# Reading side-chain substitutions in a nanobody against a fibronectin type III domain

Target, a fibronectin type III domain-containing protein from Microbacteriaceae: MGLTAETGGGSGEVLLRWTQNPEPDVVSYIVLRATTPGGSLTQIGTVSRLEVTQFQYVPFVDSQATVAYYRVRAVDSAGQEGPKSTEVCGAAPGFSC

Starting nanobody: QVQLVESGGGVVQTGDSLMLSCTVSGHTSSINFVGWFRQTPRKQREFVAAIYIRFSFTIYGNSVKGRFTVSRDNAKNMVYLRMNSLKPEDTAVYFCAVWNNWSYTGTLAEAVDYWGQGTQVTVSS

Co-folded model of the target and the binder:
């Protein structure tokens, strides 16, 4: 929830961040990417739930981006996938949304 | 190949501060995060703190509760862990570690690509 995308520090890099769901049964997050707004989504990774200080962001770095459109969805301990986040555009160094 | 060299461990008293250092060298192009884990006699490595190697984004484990700060010196390729208000529960071997992203594999430590040798921190009551 609260997904953001920032231009990363290296070529092809976009830093994604979101806040973890408050539900204790969320165990991981699926990171999704499209190449066009509203386009077909590809899973580009997963991120484990982090045992982190309250209100901190969970990070994920996409290293193969130019301009891309991202969503994240939570996965619970039973393997059920939650709703996708809103779409965010991210751009690697040298590109813009 | 990435090389990690830790320093700064030792024996301190409850309430003291201590700063650990990690020099990160080698081929870091596939590495996004540098951070710290710690291991107690229970044998489970616990996430402590991390920083995105190419930017100033930091993240902290629950157990440190605002007492620890991770930081980075761009010019020296060093990452620091400043530990304040130390407690006996902070006694552990502290490992510098690097990784690309966390994947879900059951423990956060399983995402780590390279580990340092570890440095002992002992907090006396």

The site combines strands and loops. Initially, the nanobody's CDR1 and CDR2 meet the target around Gly9, Glu13, Leu15, Pro59 and Val61, CDR3 reaches toward target Ser48 and Leu50, and the framework meets the target's Glu51 to Gln56 loop.

All structures and binding effects here are predictions, and none has been measured. Numbering is sequential along each chain rather than by an antibody scheme. Substitutions are always in the nanobody, and each design is compared with the working design, the best so far.

## R54W

Problem: Arg54 in CDR2 lies against target Gly9 and forms a salt bridge with target Glu13. What does tryptophan do here?

Solution: Computed binding goes up, and R54W enters the working design. Trp54 keeps the Gly9 contact, while nanobody Asn32 takes over hydrogen bonding to Glu13 from Tyr52. A flat ring may suit the exposed glycine backbone, and the salt bridge appears dispensable in this setting.

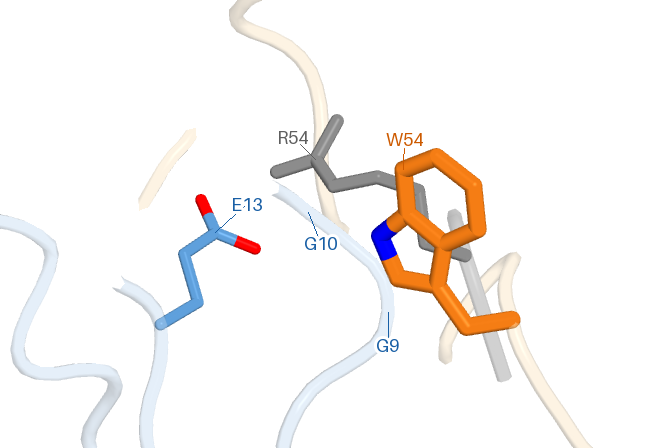
R54W is shown beside target Gly9, Gly10 and Glu13, with the old side chain gray, the new one orange and target residues blue. Throughout, dashed lines are the polar contacts of just the one model drawn; a bond that most other predictions lack is treated as absent in the text.

## W102D

Problem: Trp102 in CDR3 rests against target Leu50 and Pro59. Can aspartate take its place?

Solution: The modelled interface deteriorates sharply, with no reliable placement for the nanobody. A small, charged side chain probably cannot cover this nonpolar patch, and shedding its water would be costly. Trp102 stays.

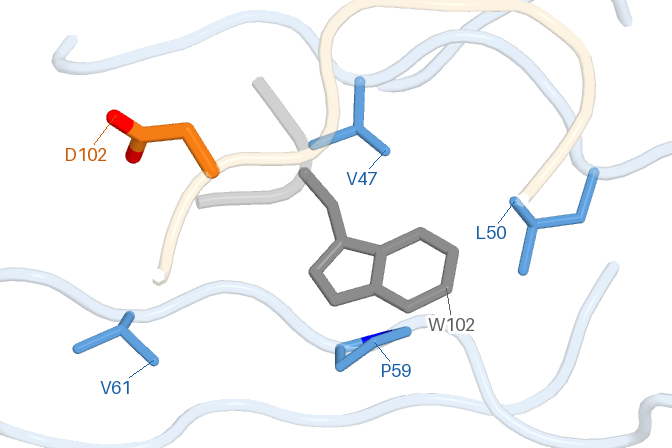
W102D is shown with target Val47, Leu50, Pro59 and Val61.

## N32G and Y104A

Problem: Asn32 in CDR1 hydrogen bonds to target Glu13. Tyr104 in CDR3 pairs its backbone with target Thr46 and Ser48 and touches Leu50. What if both shrink?

Solution: The pair is expected to hurt greatly and is dropped. Gly32 has no consistent partner. Ala104 keeps the Thr46 backbone bond and touches target Val47, but loses Ser48 and Leu50. The missing ring may matter, though either substitution could be responsible.

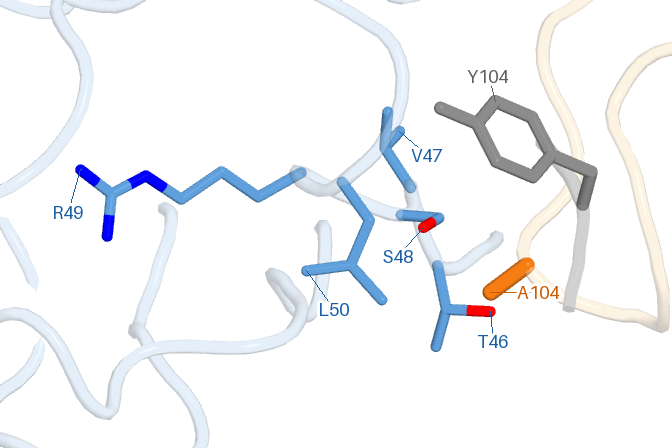
Y104A is shown along target Thr46 to Leu50.

## Y52Q

Problem: Tyr52 in CDR2 hydrogen bonds to the backbone of target Gly9 and leans on target Leu15. How does glutamine compare?

Solution: Computed binding falls steeply, and no trustworthy bound arrangement emerges. A flexible amide may sit poorly in the space the ring filled, although that remains conjecture. Tyr52 is retained.

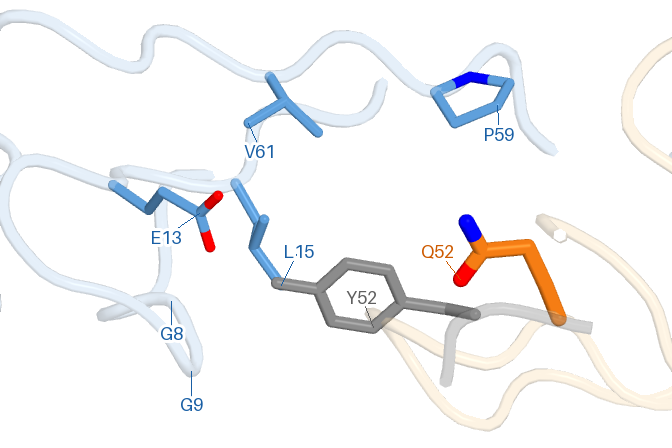
Y52Q is shown near target Gly9, Glu13, Leu15 and Val61.

## W54Y

Problem: Trp54 touches target Gly9. What changes with a smaller aromatic ring?

Solution: Computed binding holds about level, so Trp54 remains. Tyr54 contacts target Gly9 and Gly10, suggesting that either flat ring can lie along this loop.

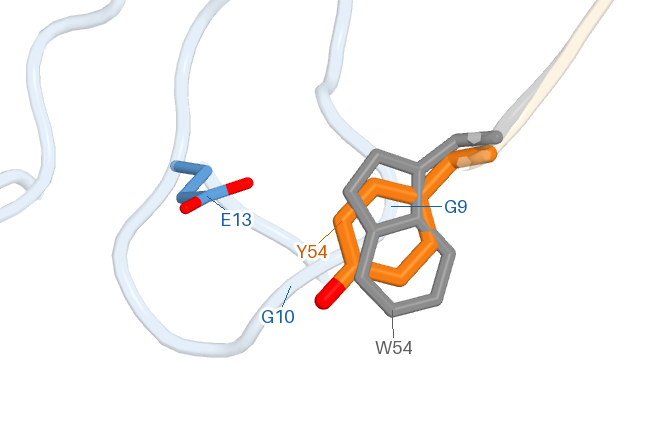
W54Y is shown with target Gly9, Gly10 and Glu13.

## Y52K and Y104I

Problem: Tyr52 meets target Gly9 and Leu15, while Tyr104 meets target Thr46, Ser48 and Leu50. Can lysine and isoleucine stand in?

Solution: The modelled interface deteriorates severely, leaving the complex uncertain, and neither is kept. Lysine brings charge near a leucine, and branched isoleucine is shaped unlike a ring. Their separate costs are unknown.

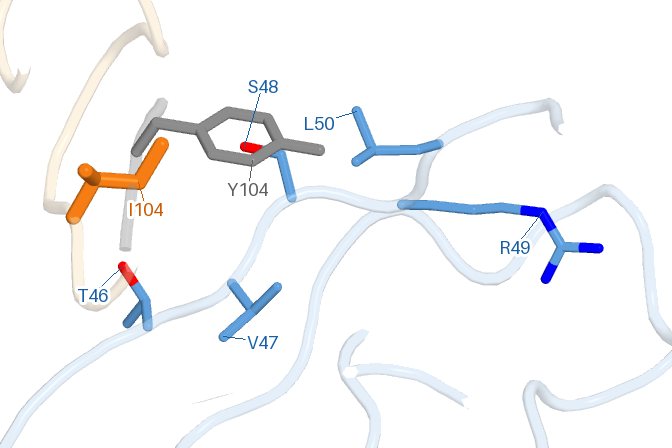
Y104I is shown beside target Thr46 to Leu50.

## S103F and T105F

Problem: In CDR3, Ser103 hydrogen bonds to the backbone of target Thr46 and touches target Phe60, while Thr105 only grazes target Ser48. What do two phenylalanines bring?

Solution: They are expected to hurt badly and are set aside. The nanobody finds no dependable position. Two bulky rings may crowd the strand pairing, and phenylalanine lacks serine's hydrogen-bonding hydroxyl.

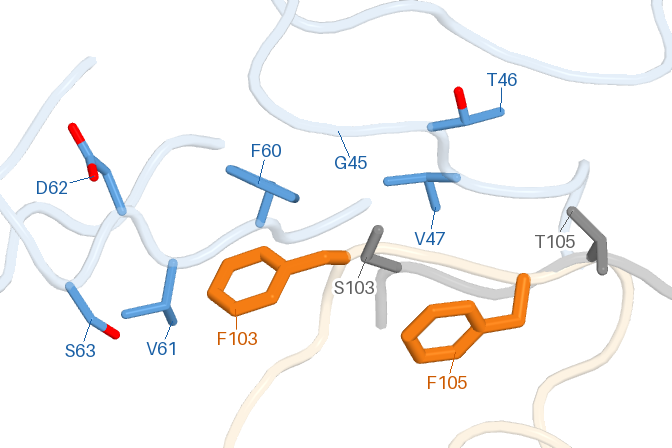
S103F and T105F are overlaid on the working design's pose, near target Thr46, Val47 and Phe60.

## N32F and N101R

Problem: Asn32 bonds to target Glu13. Asn101 in CDR3 touches target Phe60 and Val61 and hydrogen bonds to the latter's backbone. How do larger residues fare?

Solution: Computed binding goes far down, without a credible docking, so both asparagines stay. Crowding near target Val61 is plausible, but cannot be assigned to either substitution.

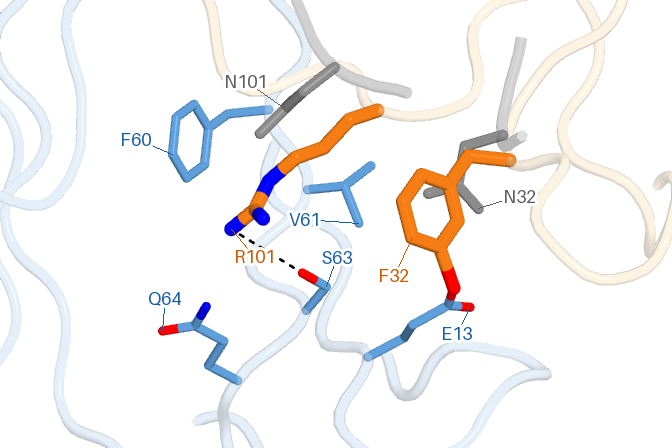
N101R and N32F are shown with target Glu13, Phe60, Val61 and Ser63.

## Y52T

Problem: Tyr52 still contacts target Gly9 and Leu15. What happens with threonine?

Solution: The modelled interface is about as good as before, and Tyr52 is kept. Thr52 makes no steady contact, but nanobody Trp54 gains a backbone bond to Gly9 and touches target Glu13, while Asn32 switches to target Ser63. Neighbours may compensate around a small residue in a way that glutamine does not allow.

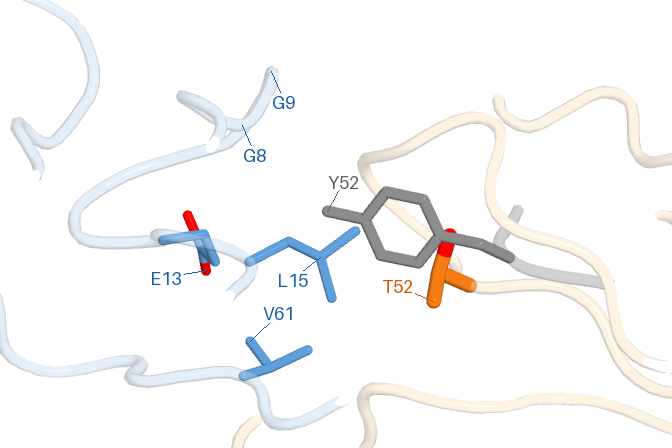
Y52T is shown near target Gly9, Glu13, Leu15 and Val61.

## N32I and Y104F

Problem: Asn32 bonds to target Glu13, and Tyr104 lies along target Thr46, Ser48 and Leu50. What follows when both lose their polar groups?

Solution: The pair is expected to help, and both join the working design. Ile32 settles against target Val61. Phe104 preserves the backbone pairing and touches target Val47, Ser48 and Leu50. Nanobody Tyr52 regains Glu13 and Val61, although Asn101 loses its contacts. A better match to nonpolar surfaces is a likely reason, with neither substitution isolated.

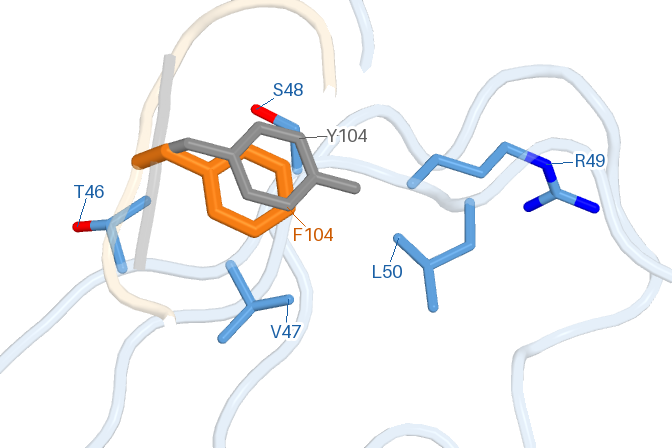
Y104F is shown along target Thr46 to Leu50.

## Y52F, W54R and S103T

Problem: Tyr52 now touches target Gly8, Leu15 and Val61 and hydrogen bonds to Gly9 and Glu13. Trp54 meets target Gly9, Gly10 and Glu13, and Ser103 bonds to target Thr46. What do these three replacements do?

Solution: Computed binding drops heavily, and the design is discarded. Arg54 forms its Glu13 salt bridge and Thr103 keeps the Thr46 bond, but Phe52 retains only Val61. A ring without its hydroxyl may be poorly anchored here, though all three substitutions remain suspects.

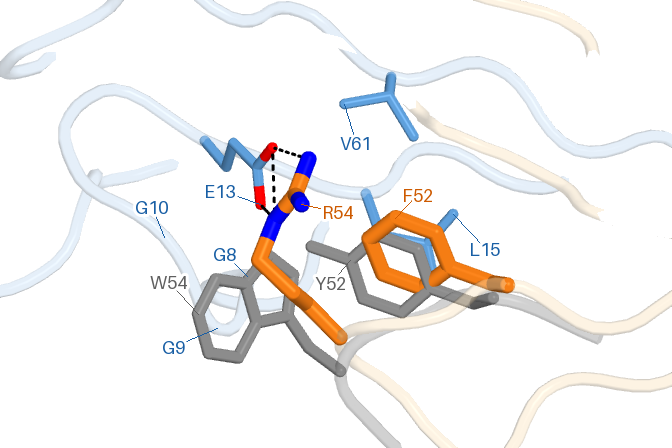
Y52F and W54R are shown with target Gly8 to Gly10, Glu13, Leu15 and Val61.

## F55L

Problem: Phe55 in CDR2 contacts target Glu6, Gly8 and Leu15. How does leucine compare?

Solution: Computed binding is essentially unchanged, so Phe55 stays. Leu55 touches only Glu6, which suggests that the ring's other contacts contribute little.

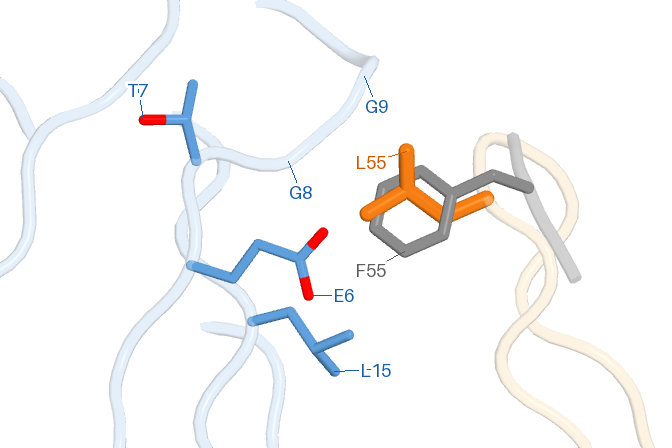
F55L is shown beside target Glu6 to Gly9 and Leu15.

## F55K, W102I and F104M

Problem: Phe55 meets target Glu6, Gly8 and Leu15. Trp102 covers target Val47 and Pro59 and bonds to the proline's backbone, while Phe104 lines target Thr46 to Leu50. What if all three rings go?

Solution: The modelled interface deteriorates markedly, and none is adopted. Lys55 gains a salt bridge to Glu6 and a bond to target Thr7. However, Ile102 just brushes Pro59, and Met104 keeps only the Thr46 backbone bond. The loss of CDR3 contacts probably outweighs the new charge pair.

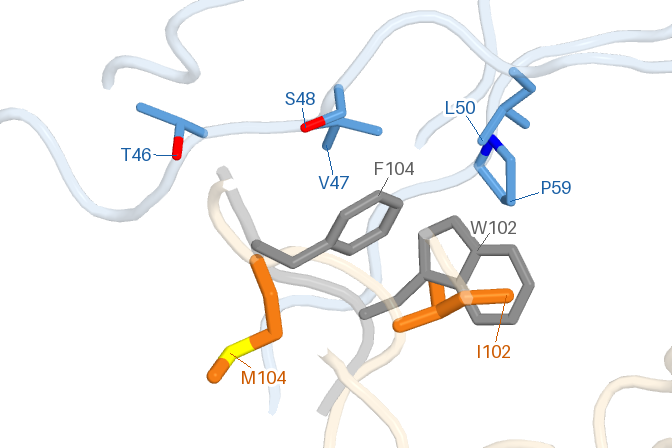
F104M and W102I are shown with target Thr46, Val47, Ser48, Leu50 and Pro59.

## W54R, F55L and L108V

Problem: Trp54 meets target Gly9, Gly10 and Glu13, Phe55 meets target Glu6, Gly8 and Leu15, and Leu108 in CDR3 touches target Leu50. What is the combined effect?

Solution: The modelled interface improves, and all three are carried forward. Arg54 restores the Glu13 salt bridge, Leu55 lies against Gly8 and Gly9, and Val108 keeps Leu50. Nanobody Asn62 also gains a backbone bond to target Glu51. Since replacing arginine was favourable earlier and F55L alone was neutral, the best choice at 54 may depend on its neighbours, or Val108 may supply the gain.

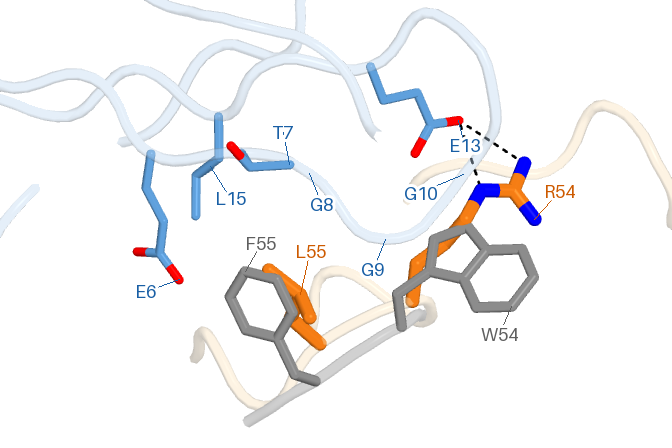
F55L and W54R are shown near target Glu6 to Gly10, Glu13 and Leu15.

## I32V, Y52R and F57W

Problem: Ile32 touches target Val61, and Tyr52 bridges target Gly9, Glu13, Leu15 and Val61. Phe57 in CDR2 contacts target Leu15, Arg17, Tyr57 and Pro59. How does this trio fare?

Solution: It is expected to hurt substantially and is not kept. No convincing complex forms in the prediction. Arginine and tryptophan may overfill the space around target Leu15, but the cause is unresolved.

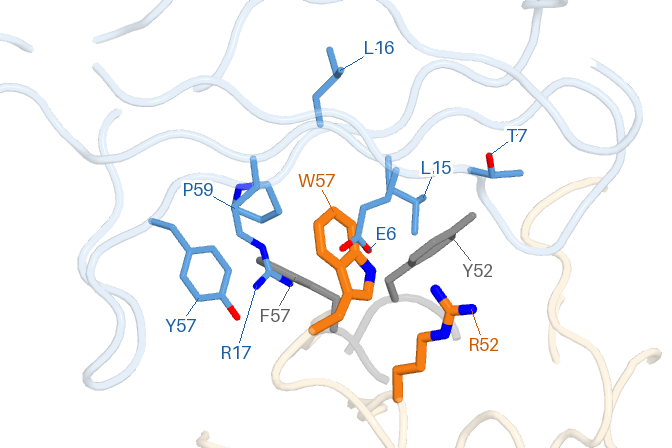
F57W and Y52R are shown with target Leu15, Arg17, Tyr57 and Pro59.

## Y52F, L55F and F104Y

Problem: Tyr52 hydrogen bonds to target Gly9 and Glu13, Leu55 touches target Gly8 and Gly9, and Phe104 lines target Thr46 to Leu50. What follows from these substitutions?

Solution: Computed binding goes down sharply, and the working design stands. Phe55 spreads across more of the target, but Phe52 lacks both hydrogen bonds and Tyr104 misses Leu50. Framework bonds to target Glu51 and Gln56 also vanish. Phe55 and Tyr104 both appeared in earlier working designs, so suspicion falls on Y52F, though it is never tested alone.

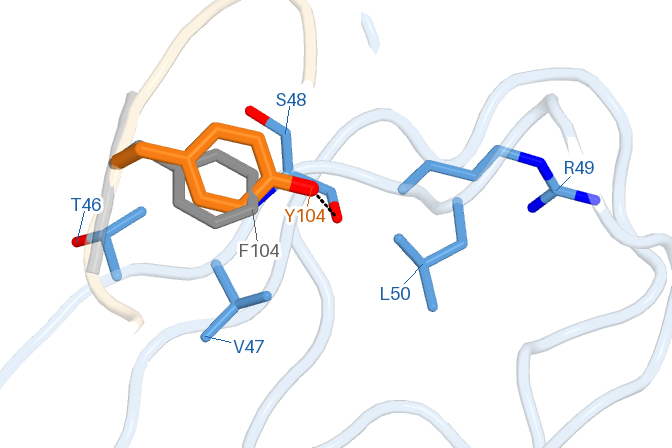
F104Y is shown beside target Thr46 to Leu50.

## Y52D, F104D and T105V

Problem: Tyr52 bonds to target Gly9 and Glu13, Phe104 covers target Val47 and Leu50, and Thr105 contacts target Thr46 and Ser48. What do two aspartates and a valine do?

Solution: The modelled interface deteriorates drastically, with no reliable binding geometry, and all three are dropped. Asp52 might repel Glu13, while Asp104 would put charge against nonpolar side chains. Valine's part is unknown.

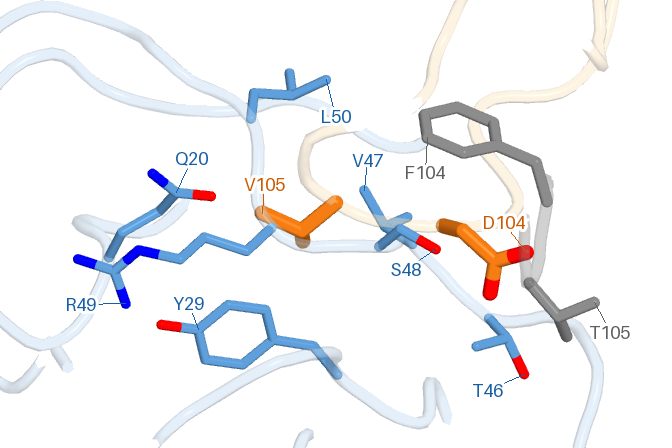
F104D and T105V are overlaid on the working design's pose, near target Thr46 to Leu50.

## I32K and I59Q

Problem: Ile32 touches target Val61, and Ile59 in CDR2 touches target Val52 and Val58. Can polar residues serve here?

Solution: The pair is expected to hurt considerably, so both isoleucines stay. Lys32 forms a salt bridge with target Glu13, and Gln59 bonds to the backbone of target Gln56 and Tyr57. Yet the valine contacts disappear, along with framework bonds to target Glu51 and Gln56. The new polar interactions apparently fail to repay those losses.

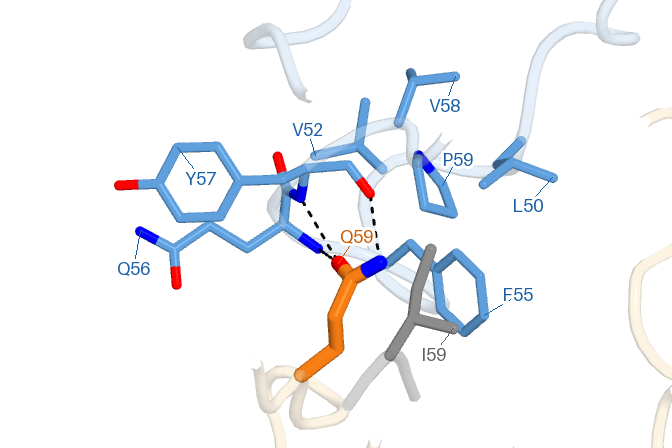
I59Q is shown with target Val52 and Phe55 to Pro59.

## What the target wants

The best design overall carries N32I, F55L, Y104F and L108V, with position 54 back at arginine. Its computed binding is far above the start's, and its interface is confidently predicted.

Final nanobody: QVQLVESGGGVVQTGDSLMLSCTVSGHTSSIIFVGWFRQTPRKQREFVAAIYIRLSFTIYGNSVKGRFTVSRDNAKNMVYLRMNSLKPEDTAVYFCAVWNNWSFTGTVAEAVDYWGQGTQVTVSS

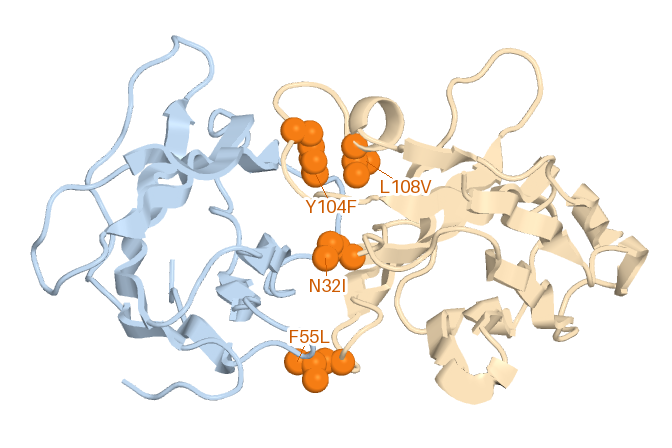
The final complex has the target in pale blue, the nanobody in pale orange and side chains that differ from the start as orange spheres.

In CDR3, the predictions favor tryptophan at 102 over target Val47 and Pro59, and an aromatic ring at 104 whose backbone pairs with target Thr46 and Ser48. Small polar residues at 103 and 105 accompany that pairing, with an aliphatic residue at 108 against target Leu50.

In CDR1 and CDR2, they favor isoleucines at 32 and 59 against the target's valines, and Tyr52 linking target Gly9, Glu13 and Leu15, although threonine was tolerated in an earlier working design. Nanobody Phe33, Phe57, Tyr60 and Asn62 also contact the target, but their importance is not isolated. Position 54 accepts arginine or an aromatic ring depending on context, and 55 accepts leucine or phenylalanine.

The predictions argue against aspartate at 102 and glutamine at 52. With less certainty, since these come in combinations, they also disfavor charge or phenylalanine at 52, losing the ring at 104, bulky rings at 103 and 105, and trading nonpolar contacts for salt bridges.